An arginine reaches out from a loop of our target, a lysozyme from Sphingomonadaceae, offering a binder both a positive charge and a long flank to lean against. Facing it is a 71-residue minibinder with four helices. Every structure and effect described here comes from computational prediction, with nothing measured at the bench.

The target sequence is: MAASKKTLAGVLGSAALAALTMAGLTSWEGKRNVAYRDIVGIVTACRGTTKGVEMGRVYTDAQCDAMDSASAIEHAEGVRRCTPALTGNQLVAAVLLTYNIGVGRVGGGGYCGSTAARRFNAGDLRGGCEAFRLWNRAGGRVVQGLVNRREYERRLCLTGL

The starting binder is: RPLYEFTPQDLRMIFGSLGGAMSFEERERFMAKVLEFAETGNVRSFTDEELRLLADIVPDPEERRELYRRR

Here is the predicted structure of the unmutated complex.
């Protein structure tokens, strides 16, 4: 298993992209070394990792980094299942978006059902990045905090275009 | 019967929207107050800053204005 284990840097294409992902997750998901139940009752730790998390556990920073890398890889694989050509800053930005809106599926909700995903698949990278702005509602109204988070993600997405 | 119904998706998106304004623990405490407010209308425990954030997520404009009167 260790010889075949993916790394976040490998999946994203560089250590710099992995660092951008972790910085974004720290900013928007936060970081907590003590396992807790999130707002919807899901057992969570670190920078929003849920898989394999045990209630009552306290994780070291090194454990959090490993768990959060595995979680980010899973999200990146989800993004690539519906937008297979996405790379670089666009992939990182989409990963950050999916932590908030979910990966979803084509024809459904979440990222894979989004206008952004459709535009990326059409080769319209800039238009895909701009479509992140559409994810600014909760409870039926525009939420300023979502506008702010989407702007962070959009700016990252547009970097180098 | 709650006064407002937030879906699990709404709650997750709202929690993630607070990342620039609040520490993780502040967000947890705020969201607990939001859930109590959604159930009961109680705003007694909200700070002024928290009331502005709550007003951002309350759906009805008239109810947003009412929040400040309840203080």
């Amino acid at each position: 298993m260790a010889a075949s284990k993916k790394t976040l840097a490998g999946v994203l294409g560089s250590a710099a992209l992995a660092a951008l992902t972790m910085a974004g997750l720290t900013s928007w998901e936060g970081k907590r070394n003590v396992a807790y139940r999130d707002i919807v009752g899901i057992v969570t730790a670190c920078r929003g990792t849920t898989k394999g998390v045990e209630m009552g556990r306290v994780y070291t920073d090194a454990q959090c980094d490993a768990m959060d890398s595995a979680s980010a890889i899973e999200h990146a694989e989800g993004v690539r299942r519906c937008t297979p050509a996405l790379t670089g800053n666009q992939l990182v930005a989409a990963v950050l978006l999916t932590y908030n809106i979910g990966v979803g599926r084509v024809g459904g909700g979440g990222y894979c059902g989004s206008t952004a995903a459709r535009r990326f698949n059409a080769g319209d990278l800039r238009g895909g990045c701009e479509a992140f702005r559409l994810w600014n509602r909760a409870g039926g109204r525009v939420v300023q905090g979502l506008v702010n988070r989407r702007e962070y993600e959009r700016r990252l997405c547009l970097t180098g275009l | 019967r709650p006064l407002y119904e937030f879906t699990p998706q709404d709650l997750r998106m709202i929690f993630g929207s607070l990342g620039g304004a609040m520490s993780f623990e502040e967000r947890e405490r705020f969201m607990a107050k939001v859930l109590e407010f959604a159930e009961t209308g109680n705003v007694r425990s909200f700070t002024d800053e928290e009331l502005r954030l709550l007003a951002d997520i309350v759906p009805d404009p008239e109810e947003r204005r009412e929040l400040y009167r309840r203080r």

That arginine is the target's Arg141. Each variant is built on the best design so far, called the parent sequence, and its substitutions carry forward only if it outperforms that parent.

## G16F/D56M

The backbones of binder Gly16 and Asp56 hydrogen-bond to target Arg149 and Arg141, respectively, and Asp56 also rests on Gln144. How does G16F/D56M change binding?

It sharply erodes predicted binding, leaving no reliable placement for the binder. A phenyl ring may not fit where glycine approaches so closely, though either substitution could be responsible.

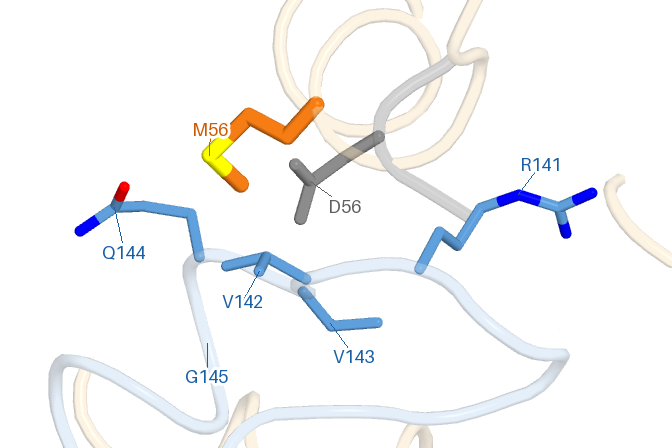
D56M beside target Arg141 through Gly145, with the old side chain gray, the new one orange and target residues blue. Here and below, any dashes link polar atoms that lie close in one sampled model; only those that persist from model to model count as bonds in the text.

## D56E/Y68F

Binder Asp56, in helix 3, meets target Arg141 and Gln144, while Tyr68, in helix 4, has no lasting contact. How does D56E/Y68F fare against the parent sequence?

It fares better in the prediction and becomes the new parent. Glu56 lies against Gln144, and Phe68 stays off the interface. The longer acid may suit this spot, but no new contact explains the gain.

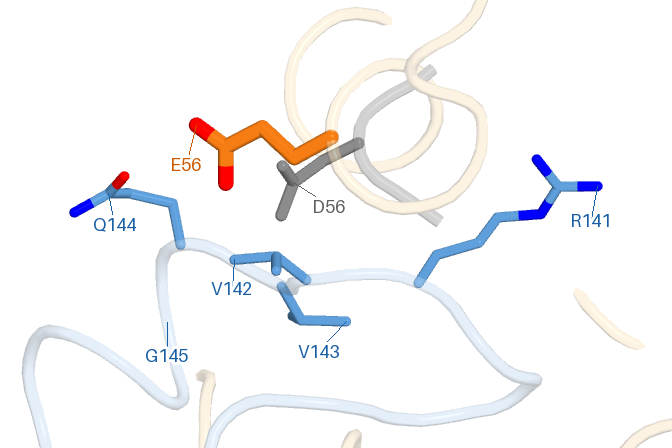
D56E with target Arg141, Val143 and Gln144.

## M13L/F24P

Binder Met13 nestles among target Asn100, Ile101 and Leu146, with a backbone hydrogen bond to Asn100, and Phe24 leans on target Arg32 and Tyr36. Does M13L/F24P compromise binding?

Yes, modelled binding is badly compromised, and no convincing complex forms. Proline is the likelier culprit, since it lacks the backbone amide hydrogen and could distort helix 2.

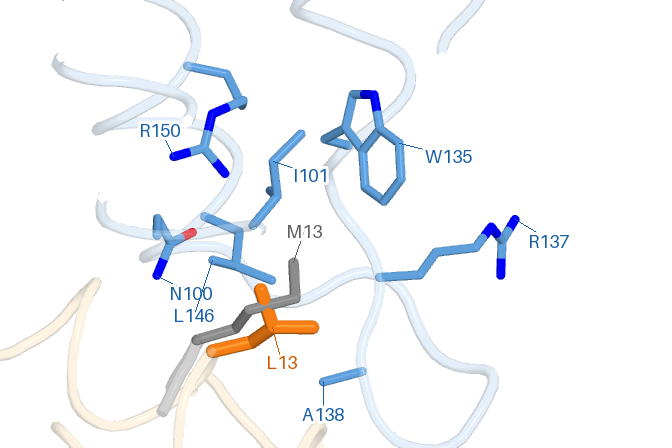
M13L among target Asn100, Ile101, Ala138 and Leu146.

## E56L/V58I

Binder Glu56 rests on target Gln144, and Val58 just grazes target Arg141. Is E56L/V58I beneficial for engaging the target?

No, it is predicted to be detrimental. Leu56 only brushes Val142 and Gln144, Ile58 still grazes Arg141, and binder Met13 loses target Ile101. Leucine may be a poorer partner for the polar glutamine.

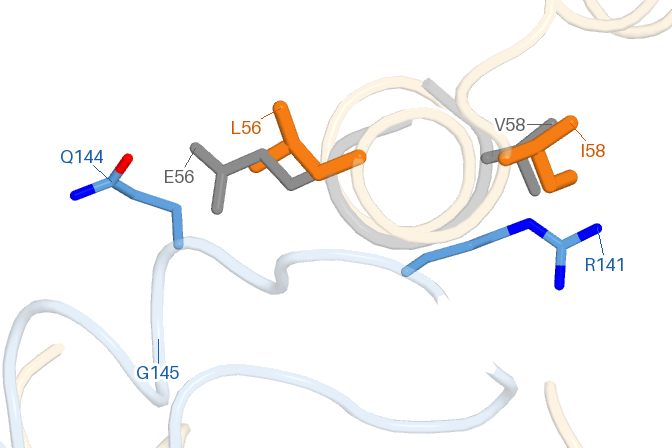
E56L/V58I near target Arg141, Gln144 and Gly145.

## Y4R/M31F

Binder Tyr4 has no consistent partner, while Met31, in helix 2, presses on target Ile39. What does Y4R/M31F do to binding?

It weakens computed binding. Arg4 finds no partner either, and Phe31 still meets Ile39, so the contacts leave the decline unexplained.

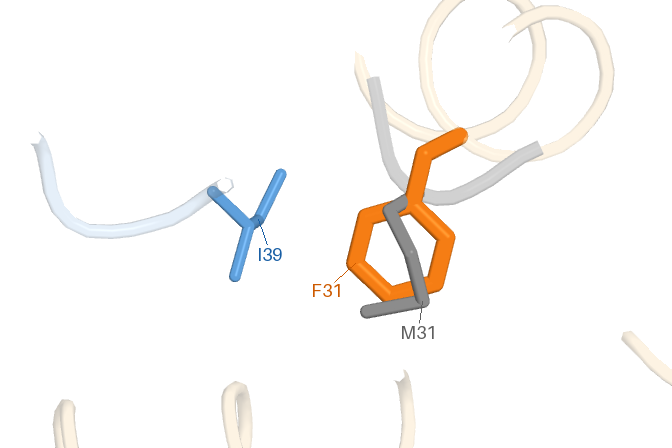
M31F next to target Ile39.

## L35Y/E56L

Binder Leu35 also sits against target Ile39, and Glu56 against target Gln144. How does L35Y/E56L compare with the parent sequence?

It is predicted to fare far worse. Tyr35 loses steady contact, while Leu56 stays on Gln144 and makes backbone-to-backbone hydrogen bonds with it and Gly145. The bulkier, more polar tyrosine may suit Ile39 poorly, although E56L has now featured in two setbacks.

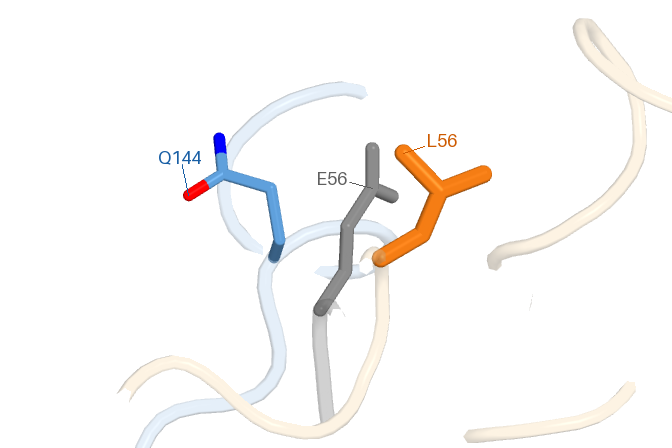
E56L at target Gln144, with the old binder laid onto the new pose.

## M13L/F15K

In helix 1, binder Met13 contacts target Asn100, Ile101 and Leu146, while Phe15 hardly reaches target Glu29. Does binding suffer with M13L/F15K?

No, predicted binding strengthens, and both substitutions join the parent sequence. Leu13 fits against Asn100, Ala138 and Leu146 without methionine's backbone hydrogen bond, and Lys15 hydrogen-bonds to target Tyr36. Target Arg32 switches its salt bridge from binder Glu28 to Glu25, and binder Asp10 slips off Ala138. Trading an underused ring for a hydrogen-bond donor plausibly helps, but the credit cannot be divided.

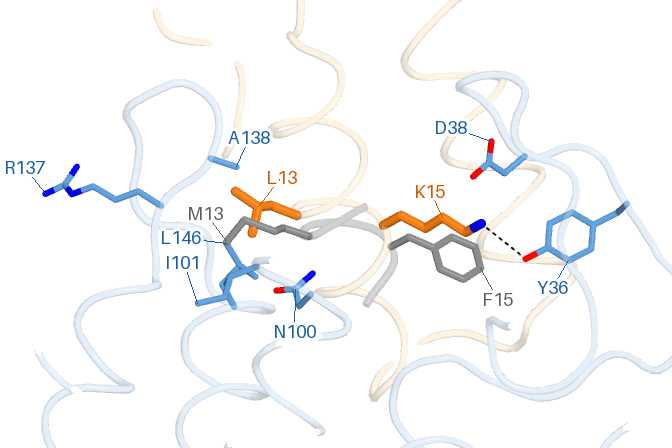
M13L/F15K with target Tyr36, Asp38, Asn100, Ala138 and Leu146.

## D10Y/G16S

Binder Asp10 hydrogen-bonds to the backbone of target Gly139, and Gly16 uses its own backbone to reach target Arg149. Can D10Y/G16S be counted as helpful?

No, it is computed to be highly detrimental, and the binder has no dependable pose. Both side chains grow, which could crowd helix 1 out of its close fit.

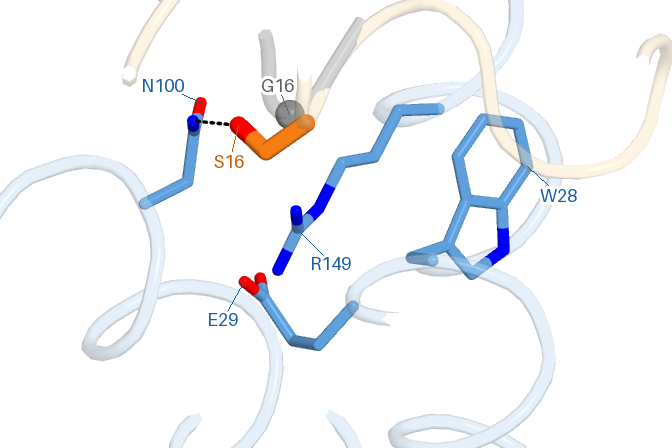
G16S near target Trp28, Glu29, Asn100 and Arg149.

## G19A/E56R

Gly19, in a binder loop, skims target Ser27 and Trp28. In this parent, binder Glu56 lies on target Gln144, hydrogen-bonds to its backbone, and bonds through its own backbone to Arg141. How does G19A/E56R affect binding?

Predicted binding drops steeply. Ala19 skims the same residues, while Arg56 stays on Gln144 and pairs backbones with it and Gly145. Binder Tyr4, Phe6 and Pro8 gain contacts, but Arg12 loses its backbone bond to target Asn100 and Arg64 leaves Arg141. A new positive charge near Arg141 may push the binder into a poorer position.

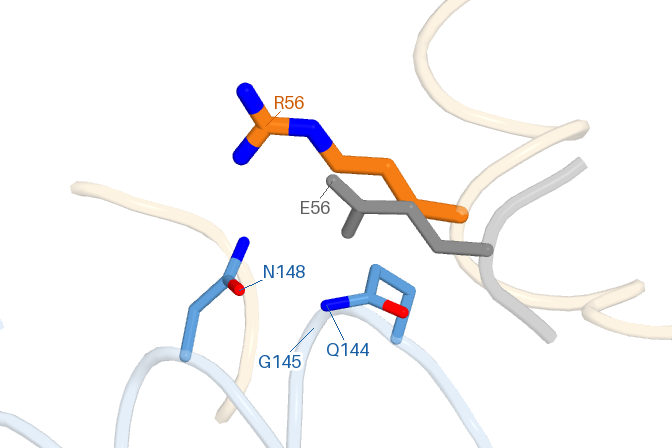
E56R by target Gln144, Gly145 and Asn148, with the old binder laid onto the new pose.

## D10S/P59A

Binder Asp10 holds the backbone of target Gly139, and Pro59 lightly touches target Arg141. How does D10S/P59A stand against the parent sequence?

It fares worse in the model. Ser10 merely brushes Ala138 and Gly139, and Ala59 makes only glancing contact with Gly139 and Arg141. Serine may be too short to keep aspartate's hydrogen bond.

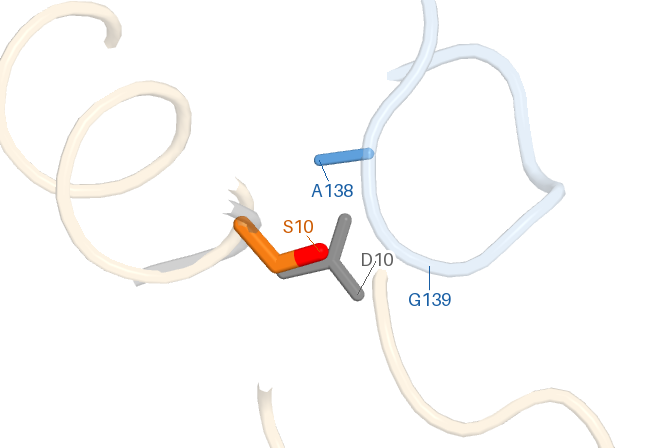
D10S beside target Ala138 and Gly139.

## G20S/F24V

Binder Gly20, in the loop after helix 1, grazes target Ser27 and Trp28, while Phe24 lies on target Arg32 and Tyr36. Does G20S/F24V undermine binding?

No, it strengthens predicted binding, and this variant becomes the parent sequence. Ser20 settles against Ser27 with a hydrogen bond between their backbones, and Val24 adds target Gly30 and Lys31 to the ring's former partners. Binder Arg12, Glu25 and Glu28 gain contacts too, though Leu11 loses target Ile39. The smaller valine may let helix 2 draw closer while serine secures the loop.

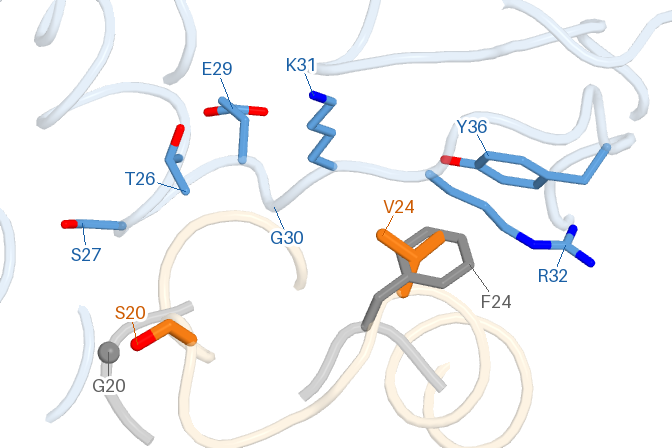
G20S/F24V with target Ser27, Gly30, Lys31, Arg32 and Tyr36.

## D10E/I57Y

Binder Asp10 still bonds to target Gly139, and Ile57 sits just within reach of Gly139, Arg141 and Val143. Does D10E/I57Y benefit the interaction?

No, the predicted harm is large, and no trustworthy pose emerges. Both substitutions add bulk beside the same target loop, which may lack room for it.

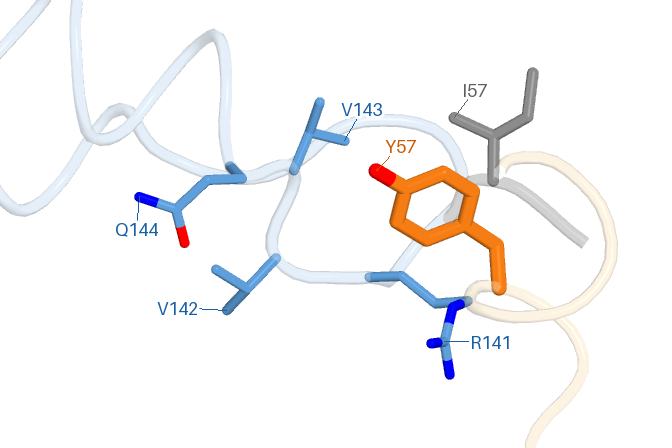
I57Y near target Arg141 through Gln144, with the variant laid onto the earlier design's pose.

## S20D/E28D

Binder Ser20 pairs with target Ser27, while Glu28 lies along target Tyr36 and Asp38 and hydrogen-bonds to the Ile39 backbone. How does S20D/E28D alter binding?

It greatly erodes modelled binding. Asp20 scarcely meets Ser27, and Asp28 trades the glutamate's contacts for a salt bridge with target Arg32. Binder Arg12 loses its bond to the target's Asn100 backbone, despite gains at binder Pro8, Leu11 and Lys15. The shorter acid probably cannot reach Ile39, and charge at position 20 may unsettle the loop.

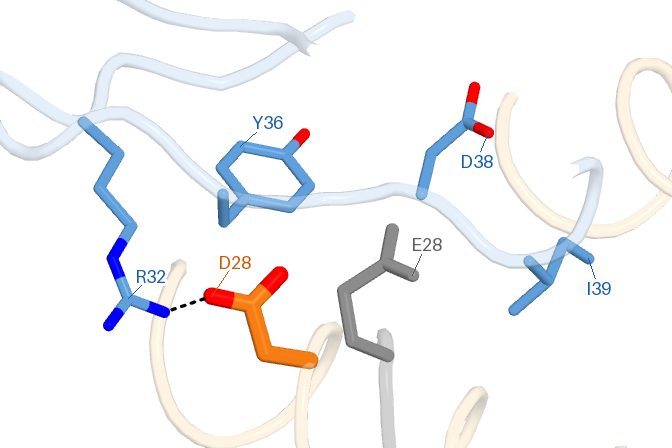
E28D among target Arg32, Tyr36, Asp38 and Ile39.

## L13I/M31A

Binder Leu13 now sits among target Asn100, Ile101 and Leu146, and Met31 rests on target Ile39. How does L13I/M31A measure up to the parent sequence?

It comes out worse in the prediction. Ile13 bonds through its backbone to Asn100 but packs only against Leu146, while Ala31 still reaches Ile39. Binder Pro8 and Leu11 gain contacts, but Asp10 and Arg12 lose hydrogen bonds. Isoleucine branches nearer the backbone than leucine does, which may shift helix 1.

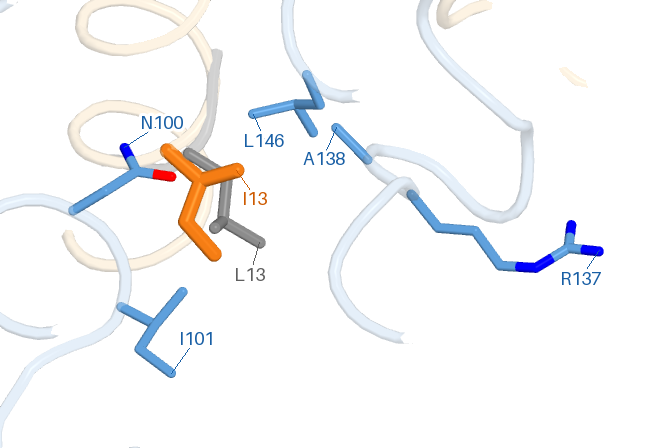
L13I with target Asn100, Ile101 and Leu146.

## G19S/P59D

Binder Gly19 brushes target Ser27 and Trp28, as Pro59 does target Arg141. Is binding compromised by G19S/P59D?

Yes, it is expected to weaken. Asp59 lies against Arg141 and forms a salt bridge, and binder Tyr4 and Phe6 gain contacts. However, Ser19 has no steady partner, Ser20 changes how it bonds to Ser27, and binder Glu56 loses its hydrogen bonds to Arg141 and Gln144. The attractive new charge pair may not repay those losses.

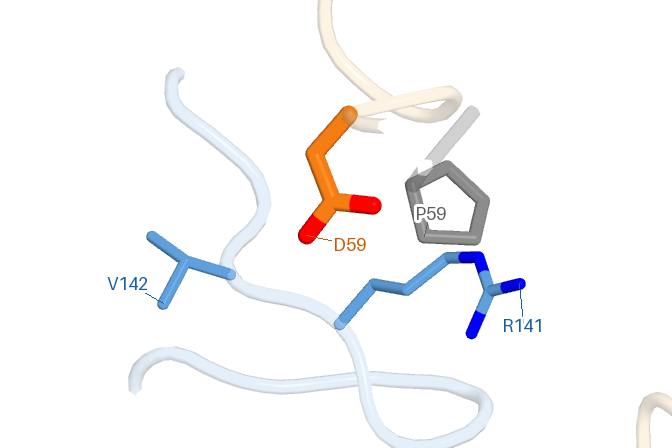
P59D beside target Arg141 and Val142, with the old binder laid onto the new pose.

## L13Y/A55I

Binder Leu13 occupies the pocket lined by target Asn100, Ile101 and Leu146, and Ala55 only just reaches target Arg141. Is L13Y/A55I good for engagement?

No, it is detrimental to computed binding. Tyr13 keeps those partners and adds target Trp135, binder Phe6 picks up target Gly139, and Ile55 remains marginal. The contacts do not explain the loss, though burying a hydroxyl could be costly.

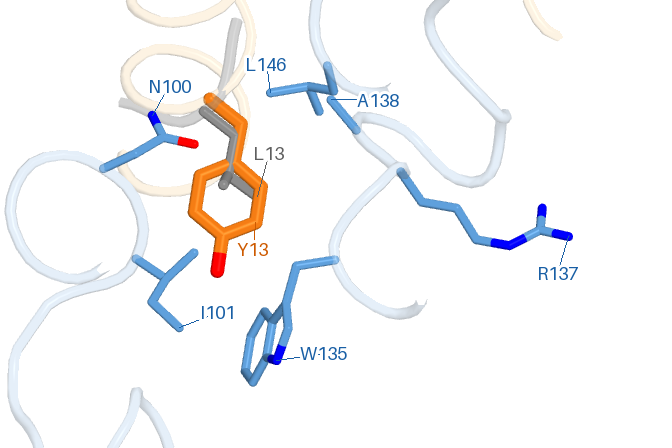
L13Y among target Asn100, Ile101, Trp135 and Leu146.

## L13H/A55E

The parent sequence still has Leu13 in that pocket and Ala55 at the edge of target Arg141. What happens to binding with L13H/A55E?

Predicted binding falls sharply, with no credible bound arrangement. A polar histidine may be ill suited to the greasy Ile101 and Leu146, although Glu55 could contribute.

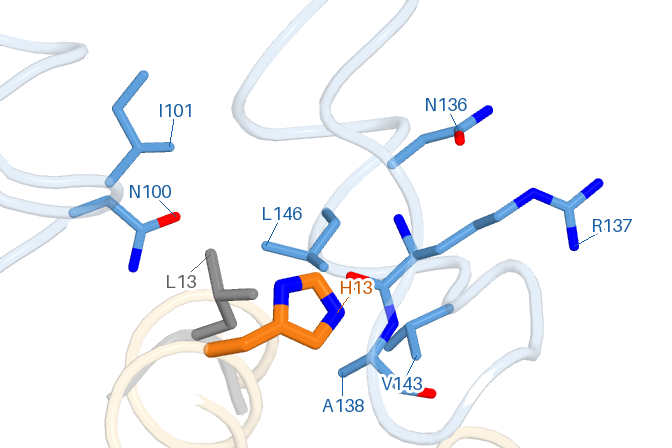
L13H near target Asn100, Ile101 and Leu146, with the variant laid onto the earlier design's pose.

## D10E/I57L

Binder Asp10 bonds to the backbone of target Gly139, while Ile57 grazes Gly139, Arg141 and Val143. How does D10E/I57L fare beside the parent sequence?

It fares far worse in the model, which cannot place the binder with confidence. D10E has now failed alongside both a drastic and a mild substitution at position 57. That suggests the acid's length matters, though a strict need for Ile57 would fit too.

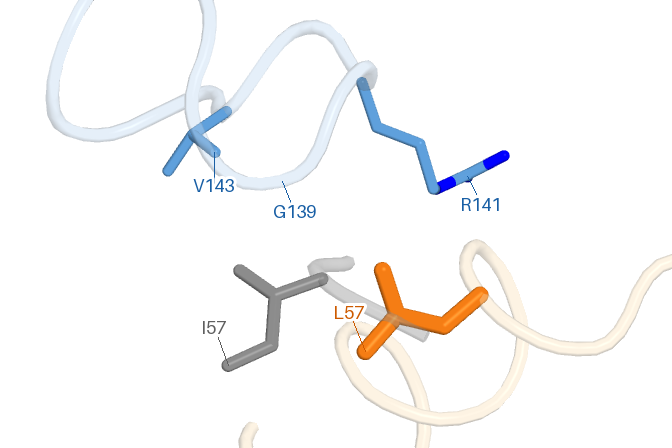
I57L near target Gly139, Arg141 and Val143, with the variant laid onto the earlier design's pose.

## What this lysozyme asks of a binder

The best design carries M13L/F15K/G20S/F24V/D56E/Y68F. Its interface is confidently modelled, and it is predicted to bind far better than the starting binder.

Its sequence is: RPLYEFTPQDLRLIKGSLGSAMSVEERERFMAKVLEFAETGNVRSFTDEELRLLAEIVPDPEERRELFRRR

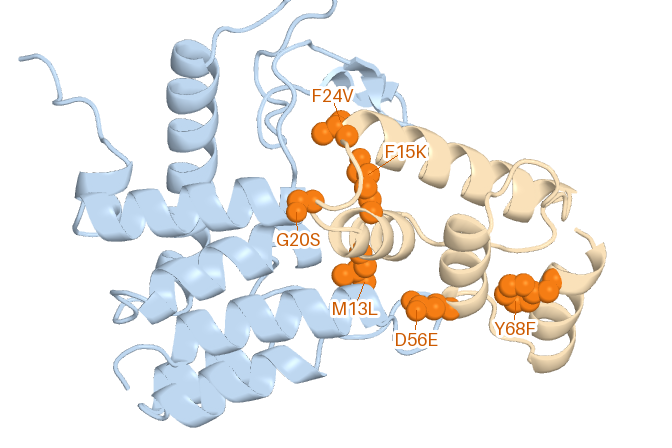
The whole final complex, with the target pale blue, the binder pale orange and side chains that differ from the start as orange spheres.

The predictions favor a close-fitting helix 1, with leucine at position 13 against target Asn100, Ile101 and Leu146, aspartate at 10 for the Gly139 backbone, and glycine at 16 beside Arg149. Binder Arg12 hydrogen-bonds to target Tyr99 and Asn100, and Lys15 ends up in a salt bridge with target Asp38.

Further along, they favor glycine at 19, serine at 20 against target Ser27, and a compact valine at 24. Binder Glu25 pairs with target Arg32, Glu28 reaches the backbone of target Ile39, and the hydrophobic Met31 and Leu35 cover that isoleucine. At 56, glutamate is the preferred partner for target Arg141 and Gln144.

Because substitutions come in pairs, each preference is an inference. With that caution, the predictions argue against resizing Asp10, enlarging Gly16, shortening Glu28, or placing isoleucine or a ring at 13, proline at 24, tyrosine at 35, or a greasy or positive side chain at 56.